User: The target is large ribosomal subunit protein uL23: MAHITDVLKKPVFTEKSMTLQAEENKYTFDVDVNANKIEIKQAVEAMFDVKVESVNVMNIKPKTKRVGRYEGKTNRRRKAIVKLAEGSTINYFGEE

The starting design is an 83-residue minibinder: PLSLEEKLEILTQEVGILLGLSEREKEEVRRSVREGDIKMLMYLMERAERMDMSKPNTFLVWFILTQLNQVMVAMAKEREANQ

The two are predicted to dock like this:
């Protein structure tokens, strides 16, 4: 039984992420800020029943934001770009 | 195998159910996919996030939108091949 944890926070759907998906079979997620590549790989494989070839992670730069007289940073975010193995795709129609 | 138009119709109906789309909104999805305009799909993902859906349902919407993006890219390739 695959365990889905809080590792995957939400999917990322942008022009860039959809280009990566369509051209490179890469999927982009916001992930837990403390997640490592192994945890991310396992979460994706469990949630989607696929095999992951590689994981690239990156920290998203906090933005300066102002609340009243105080200036602070937005929360840290971590993003992962996950490449699925050849022949392992997330397909709605079951086509290979 | 299903044609691109058949895939478009199935995926549009499925995302329409999940997001409660009107017939006008579903037609805009079809138009945007056929024309290669990702803006409607991006809007639908943002809408799903605002609806406070369960995490599984949010990922299901994302999954369907990802499949619509694949249809959109495939349709664009067909247009280029027919020039």
């Amino acid at each position: 039984m695959a365990h889905i944890t809080d590792v995957l926070k939400k999917p990322v759907f942008t022009e860039k992420s959809m280009t990566l998906q369509a051209e490179e079979n890469k999927y982009t997620f916001d992930v837990d800020v403390n997640a490592n590549k192994i945890e991310i790989k396992q979460a994706v494989e469990a949630m989607f029943d696929v095999k992951v070839e590689s994981v690239n992670v990156m920290n998203i730069k906090p933005k300066t934001k102002r609340v009243g007289r105080y200036e602070g940073k937005t929360n840290r975010r971590r993003k992962a770009i996950v490449k699925l193995a050849e022949g392992s795709t997330i397909n709605y129609f079951g086509e290979e | 195998p299903l044609s691109l138009e058949e895939k478009l119709e199935i995926l549009t109906q499925e995302v329409g159910i999940l997001l409660g789309l009107s017939e006008r909104e579903k037609e805009e999805v079809r138009r945007s996919v056929r024309e290669g305009d990702i803006k409607m799909l991006m809007y639908l993902m943002e809408r799903a996030e605002r609806m406070d859906m369960s995490k599984p349902n949010t990922f299901l919407v994302w999954f369907i939108l990802t499949q619509l993006n694949q249809v959109m890219v495939a349709m664009a390739k067909e247009r280029e091949a027919n020039q």

Where do they meet?

Advisor: Binder helices 1, 3 and 4 cover a largely hydrophobic site. It includes the target's strand residues P11, Y27 and F29, helical residues M18, M47 and F48, and loop residues F13 and I90 to F93. All structures and effects on binding described here come from computation, not experiment.

User: What does N69H do in binder helix 4?

Advisor: N69 touches target M18 and hydrogen-bonds to its backbone. The substitution is predicted to be beneficial and is carried forward. Histidine keeps the contact without the hydrogen bond, while binder M42 shifts from target F13 to M18. Packing around that methionine may matter more than the bond.

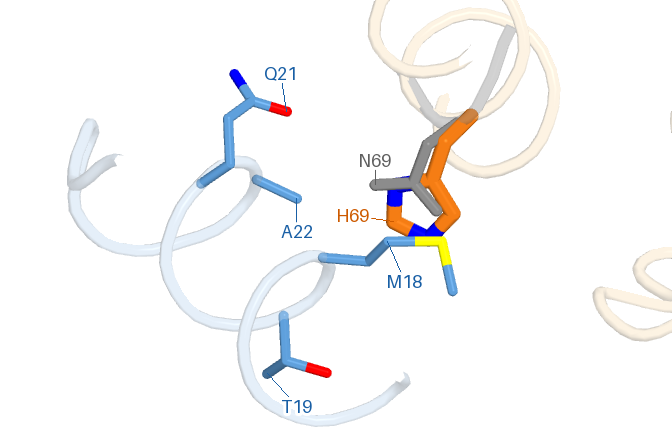
N69H near target M18, T19, Q21 and A22, with the old side chain gray, the new one orange and target residues blue. Here and below, any dashes link polar atoms that lie close in one sampled model; the text follows the consensus of the predictions, so the two can differ.

User: And W62H, on the same helix?

Advisor: W62 lies against target P11, F13, Y27, F29 and F48. Compared with the best design so far, this variant is predicted to be strongly deleterious. Histidine reaches only P11, and is probably too small and polar for this aromatic pocket.

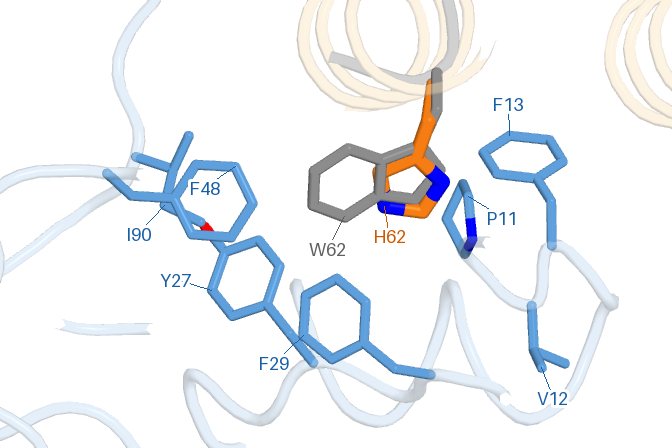
W62H with target P11, F13, Y27, F29 and F48.

User: What about F59W, a turn earlier?

Advisor: F59 contacts target K9, K10, P11, F29, M47 and F48. The prediction is neutral, so phenylalanine stays. Tryptophan covers a similar patch, trading K9 for L8, but binder K55 loses its hydrogen bonds to the target backbone, perhaps offsetting any gain from the larger ring.

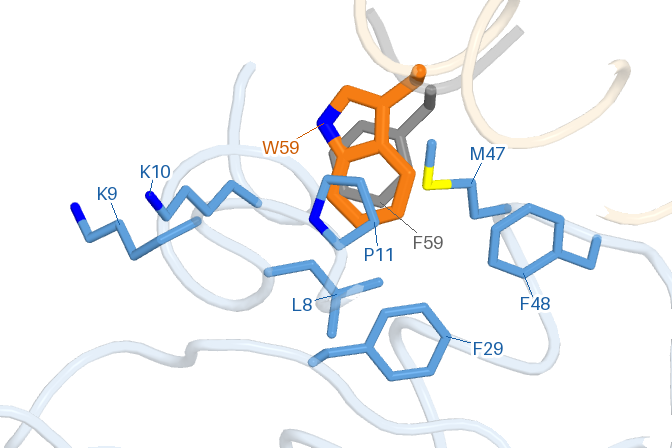
F59W with target L8 to P11, F29, M47 and F48.

User: How does L11I fare in helix 1?

Advisor: Binder L11 touches target Y92 and F93. Isoleucine is predicted to be deleterious. It retains only F93, which binder I10 no longer reaches. Despite new contacts elsewhere, branching close to the backbone seems to fit these two rings less well.

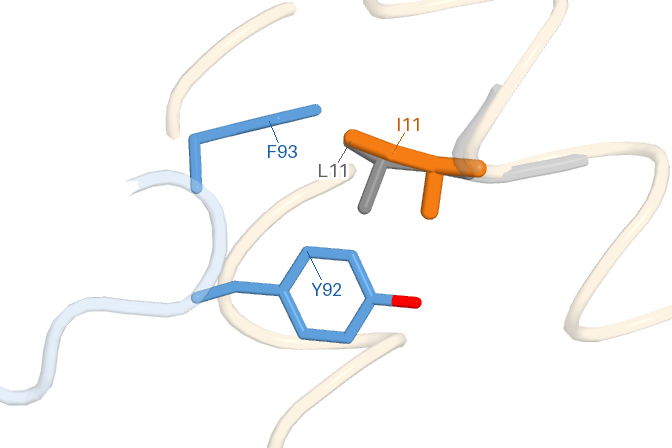
L11I beside target Y92 and F93.

User: And I38V in helix 3?

Advisor: I38 rests against target E15 and M18. The substitution is predicted to be neutral and is not kept. Valine touches both residues too, suggesting that isoleucine's extra carbon adds little.

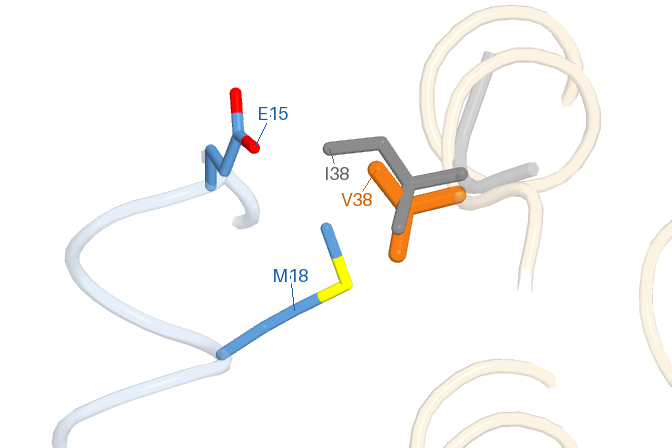
I38V beside target E15 and M18.

User: What happens with T66Y in helix 4?

Advisor: T66 contacts target Q21. The predicted effect is deleterious. Tyrosine reaches target F13, S17, M18, Q21 and Y27 and hydrogen-bonds to V12 and S17, while binder Q67 loses its bond to the target Y92 backbone. The added contacts do not explain the result, though accommodating the ring may strain the neighboring interface.

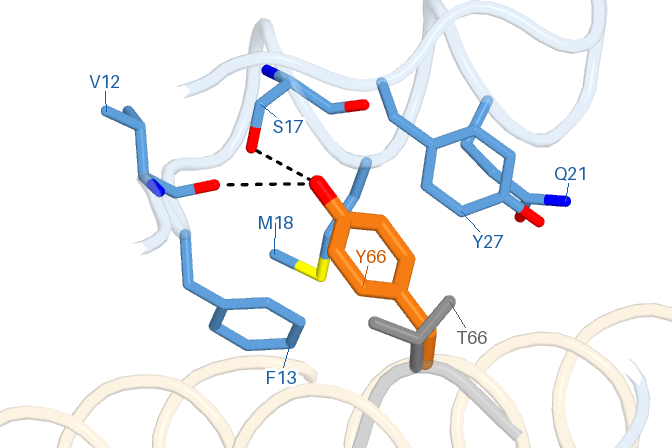
T66Y among target V12, F13, S17, M18, Q21 and Y27.

User: What about K7I in helix 1?

Advisor: Binder K7 lies along target F93 and forms a salt bridge with E95. Isoleucine is predicted to be strongly deleterious. The variant cannot be placed reliably on the target, so its contacts are unknown. Losing the charge pair is a plausible cause.

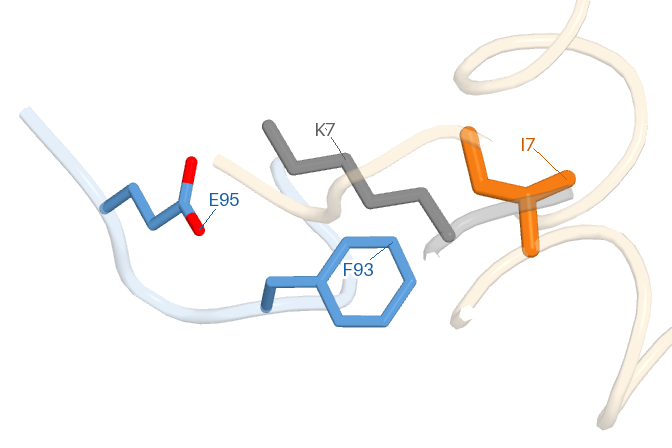
K7I laid onto the earlier design's pose, beside target F93 and E95.

User: And Q67T in helix 4?

Advisor: Q67 touches target N91 and Y92 and hydrogen-bonds to the backbone of I90 and Y92. This variant is predicted to be strongly beneficial and becomes the best design so far. Threonine keeps the Y92 bond and touches Y92 and F93, while binder Q70 takes over the I90 bond. Binder W62 also gains target I90, and binder E49 pairs with target K10. The shorter side chain may let the target loop settle more snugly, although contacts with target Q21 are lost.

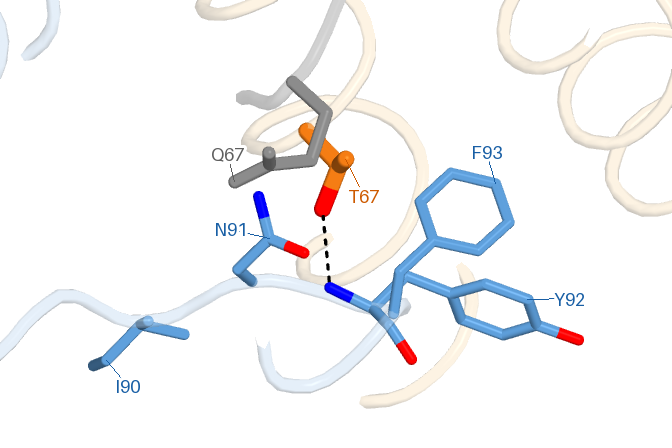
Q67T beside target I90, N91, Y92 and F93.

User: What does T67W do at that position?

Advisor: T67 meets target Y92 and F93 and bonds to the Y92 backbone. A strongly deleterious effect is predicted, so threonine stays. Tryptophan contacts I90, N91 and Y92 and bonds to the I90 backbone instead. Binder Q70 loses its bonds to this loop, and binder E49 its salt bridge. The bulk probably disrupts an arrangement that a small residue allows.

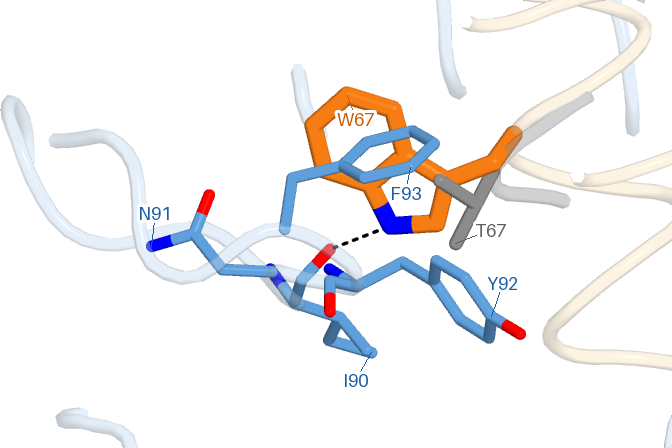
T67W beside target I90, N91, Y92 and F93.

User: How about F59K?

Advisor: F59 now spans target L8 to P11, F29, M47 and F48. Lysine is predicted to be strongly deleterious. It touches only M47, and binder L41 and M42 lose contacts too. Since tryptophan is tolerated, this patch appears to need a broad hydrophobic face, which a flexible, charged chain cannot supply.

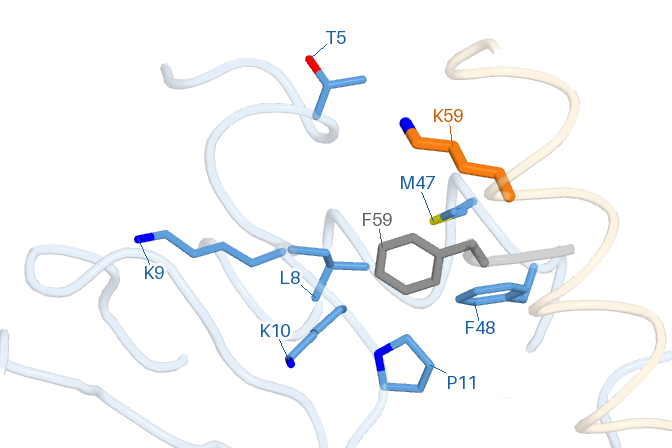
F59K with target T5, L8 to P11, M47 and F48.

User: And V73F, farther along helix 4?

Advisor: V73 only grazes target A22. The substitution is predicted to be neutral, and valine remains. Phenylalanine makes fuller contact with A22, and hydrogen bonds appear nearby, but additions at this edge of the site seem to count for little.

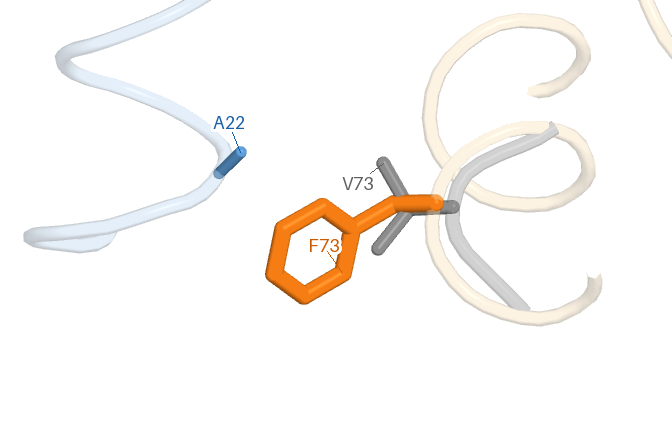
V73F beside target A22.

User: What happens with W62I?

Advisor: W62 now contacts target P11, F13, Y27, F29, F48 and I90. The prediction is strongly deleterious. Isoleucine touches only target K10 and P11, losing every aromatic partner. Together with the histidine variant, this suggests that neither hydrophobicity nor a small ring suffices without tryptophan's reach.

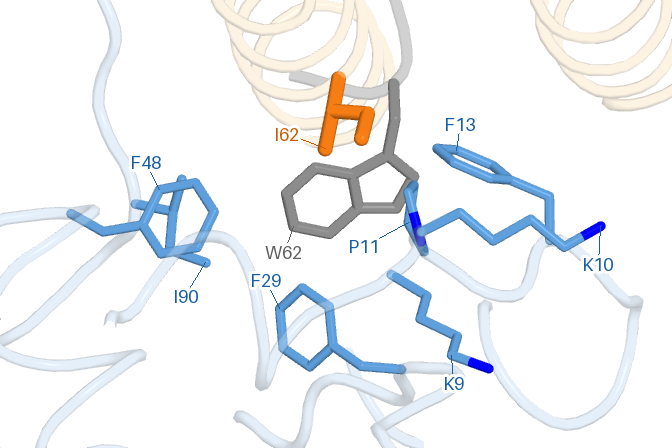
W62I with target K10, P11, F13, F29, F48 and I90.

User: What about V73L?

Advisor: V73 sits just within reach of target A22. Leucine is predicted to be neutral and is not adopted. Its contact is equally marginal, consistent with a peripheral position.

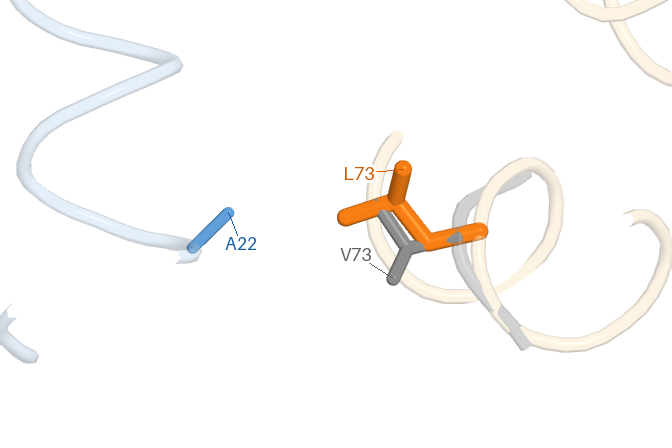
V73L beside target A22.

User: How does H69L fare?

Advisor: H69 rests on target M18. The predicted effect is neutral, so histidine stays. Leucine touches M18 and Q21, and binder T66 regains target Q21. Histidine and leucine may both cover the methionine better than asparagine does.

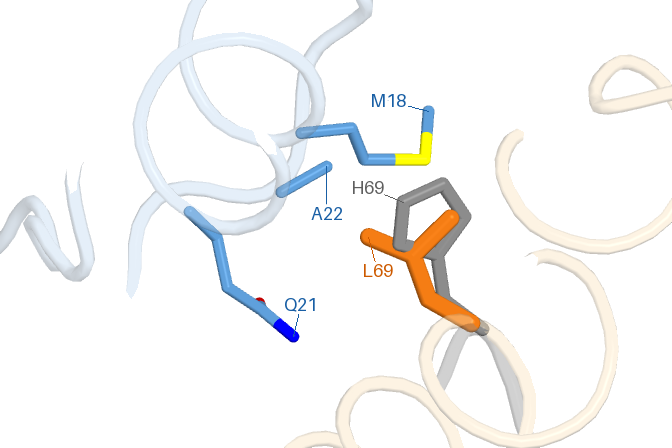
H69L near target M18, Q21 and A22.

User: And F63I, in the middle of helix 4?

Advisor: F63 contacts target F48, I90, N91 and Y92. Isoleucine is predicted to be beneficial and joins the best design so far. It keeps only F48 and Y92, while binder L60 gains target Y92. As at position 67, less bulk may help this target loop fit against the helix.

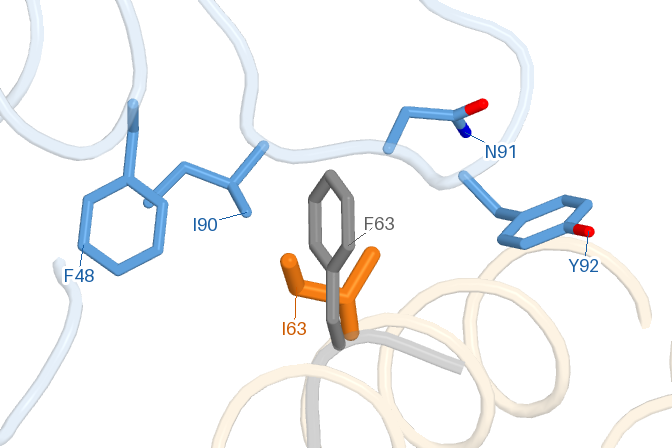
F63I with target F48, I90, N91 and Y92.

User: What does E14M do in helix 1?

Advisor: Binder E14 leans on target Y92. The substitution is predicted to be neutral and is left out. Methionine preserves that contact, and binder Q70 picks up target Q21. The negative charge appears dispensable.

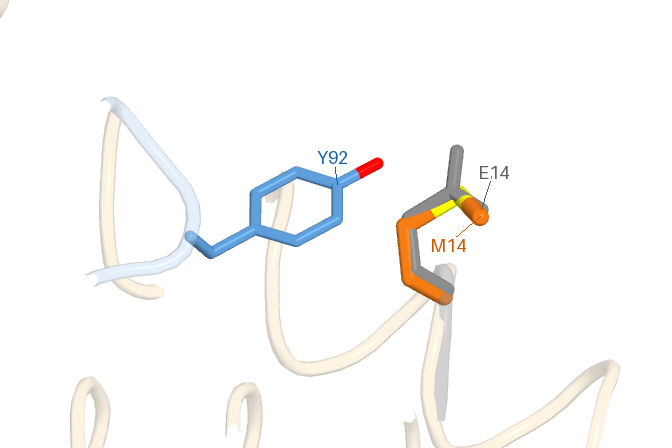
E14M beside target Y92.

User: How about L60K in helix 4?

Advisor: L60 touches target Y92. A neutral effect is predicted, and leucine is retained. Lysine merely brushes the ring, suggesting that this contact contributes little by itself.

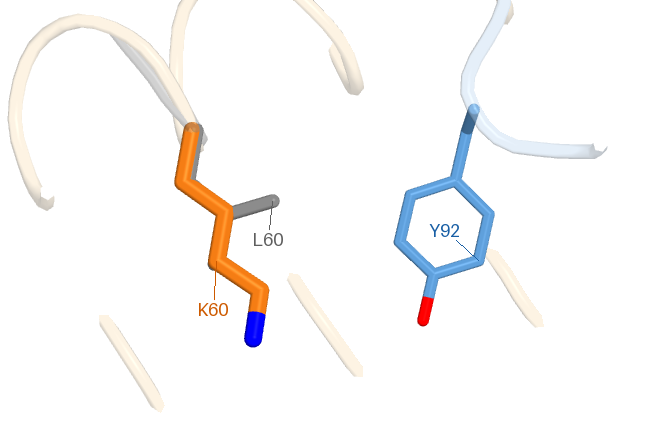
L60K beside target Y92.

User: And E14D?

Advisor: Binder E14 lies against target Y92. Aspartate is predicted to be neutral, so glutamate stays. The shorter acid keeps the contact and adds a hydrogen bond to Y92, which may simply replace one with water.

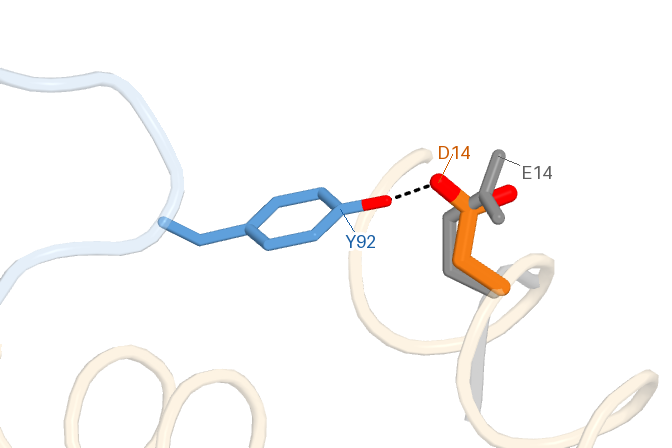
E14D beside target Y92.

User: Which design ranks highest overall?

Advisor: The variant combining F63I, Q67T and N69H is predicted to bind far better than the start, with a confidently modelled interface. Its sequence is: PLSLEEKLEILTQEVGILLGLSEREKEEVRRSVREGDIKMLMYLMERAERMDMSKPNTFLVWIILTTLHQVMVAMAKEREANQ

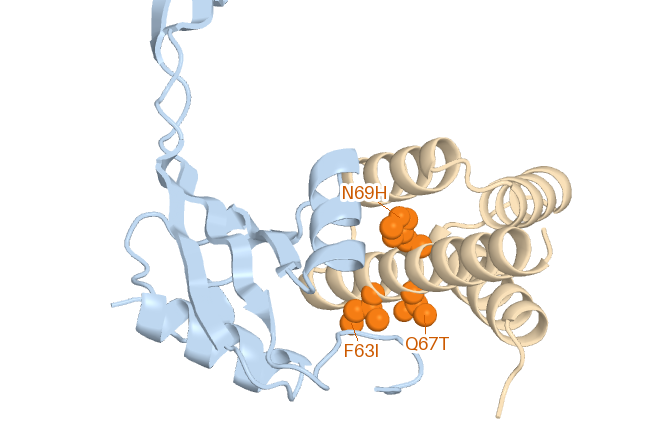
The whole final complex, with the target pale blue, the binder pale orange and the side chains changed by F63I, Q67T and N69H as orange spheres.

User: What does this target want from a binder?

Advisor: The predictions favor large aromatic anchors on binder helix 4: tryptophan at 62 for the pocket around target F13, Y27 and F29, and phenylalanine or tryptophan at 59 against target P11, M47 and F48. Facing the target's I90 to F93 loop, they favor compact side chains, with isoleucine at 63 and threonine at 67. Histidine or leucine at 69 suits target M18. On helix 1, they favor L11 against target Y92 and F93, and K7 paired with target E95.

Binder positions 14, 38, 60 and 73 tolerate the substitutions tried. The predictions argue against shrinking W62, placing lysine at 59 or isoleucine at 7 or 11, and adding bulky rings at 66 or 67, even where those rings make more contacts.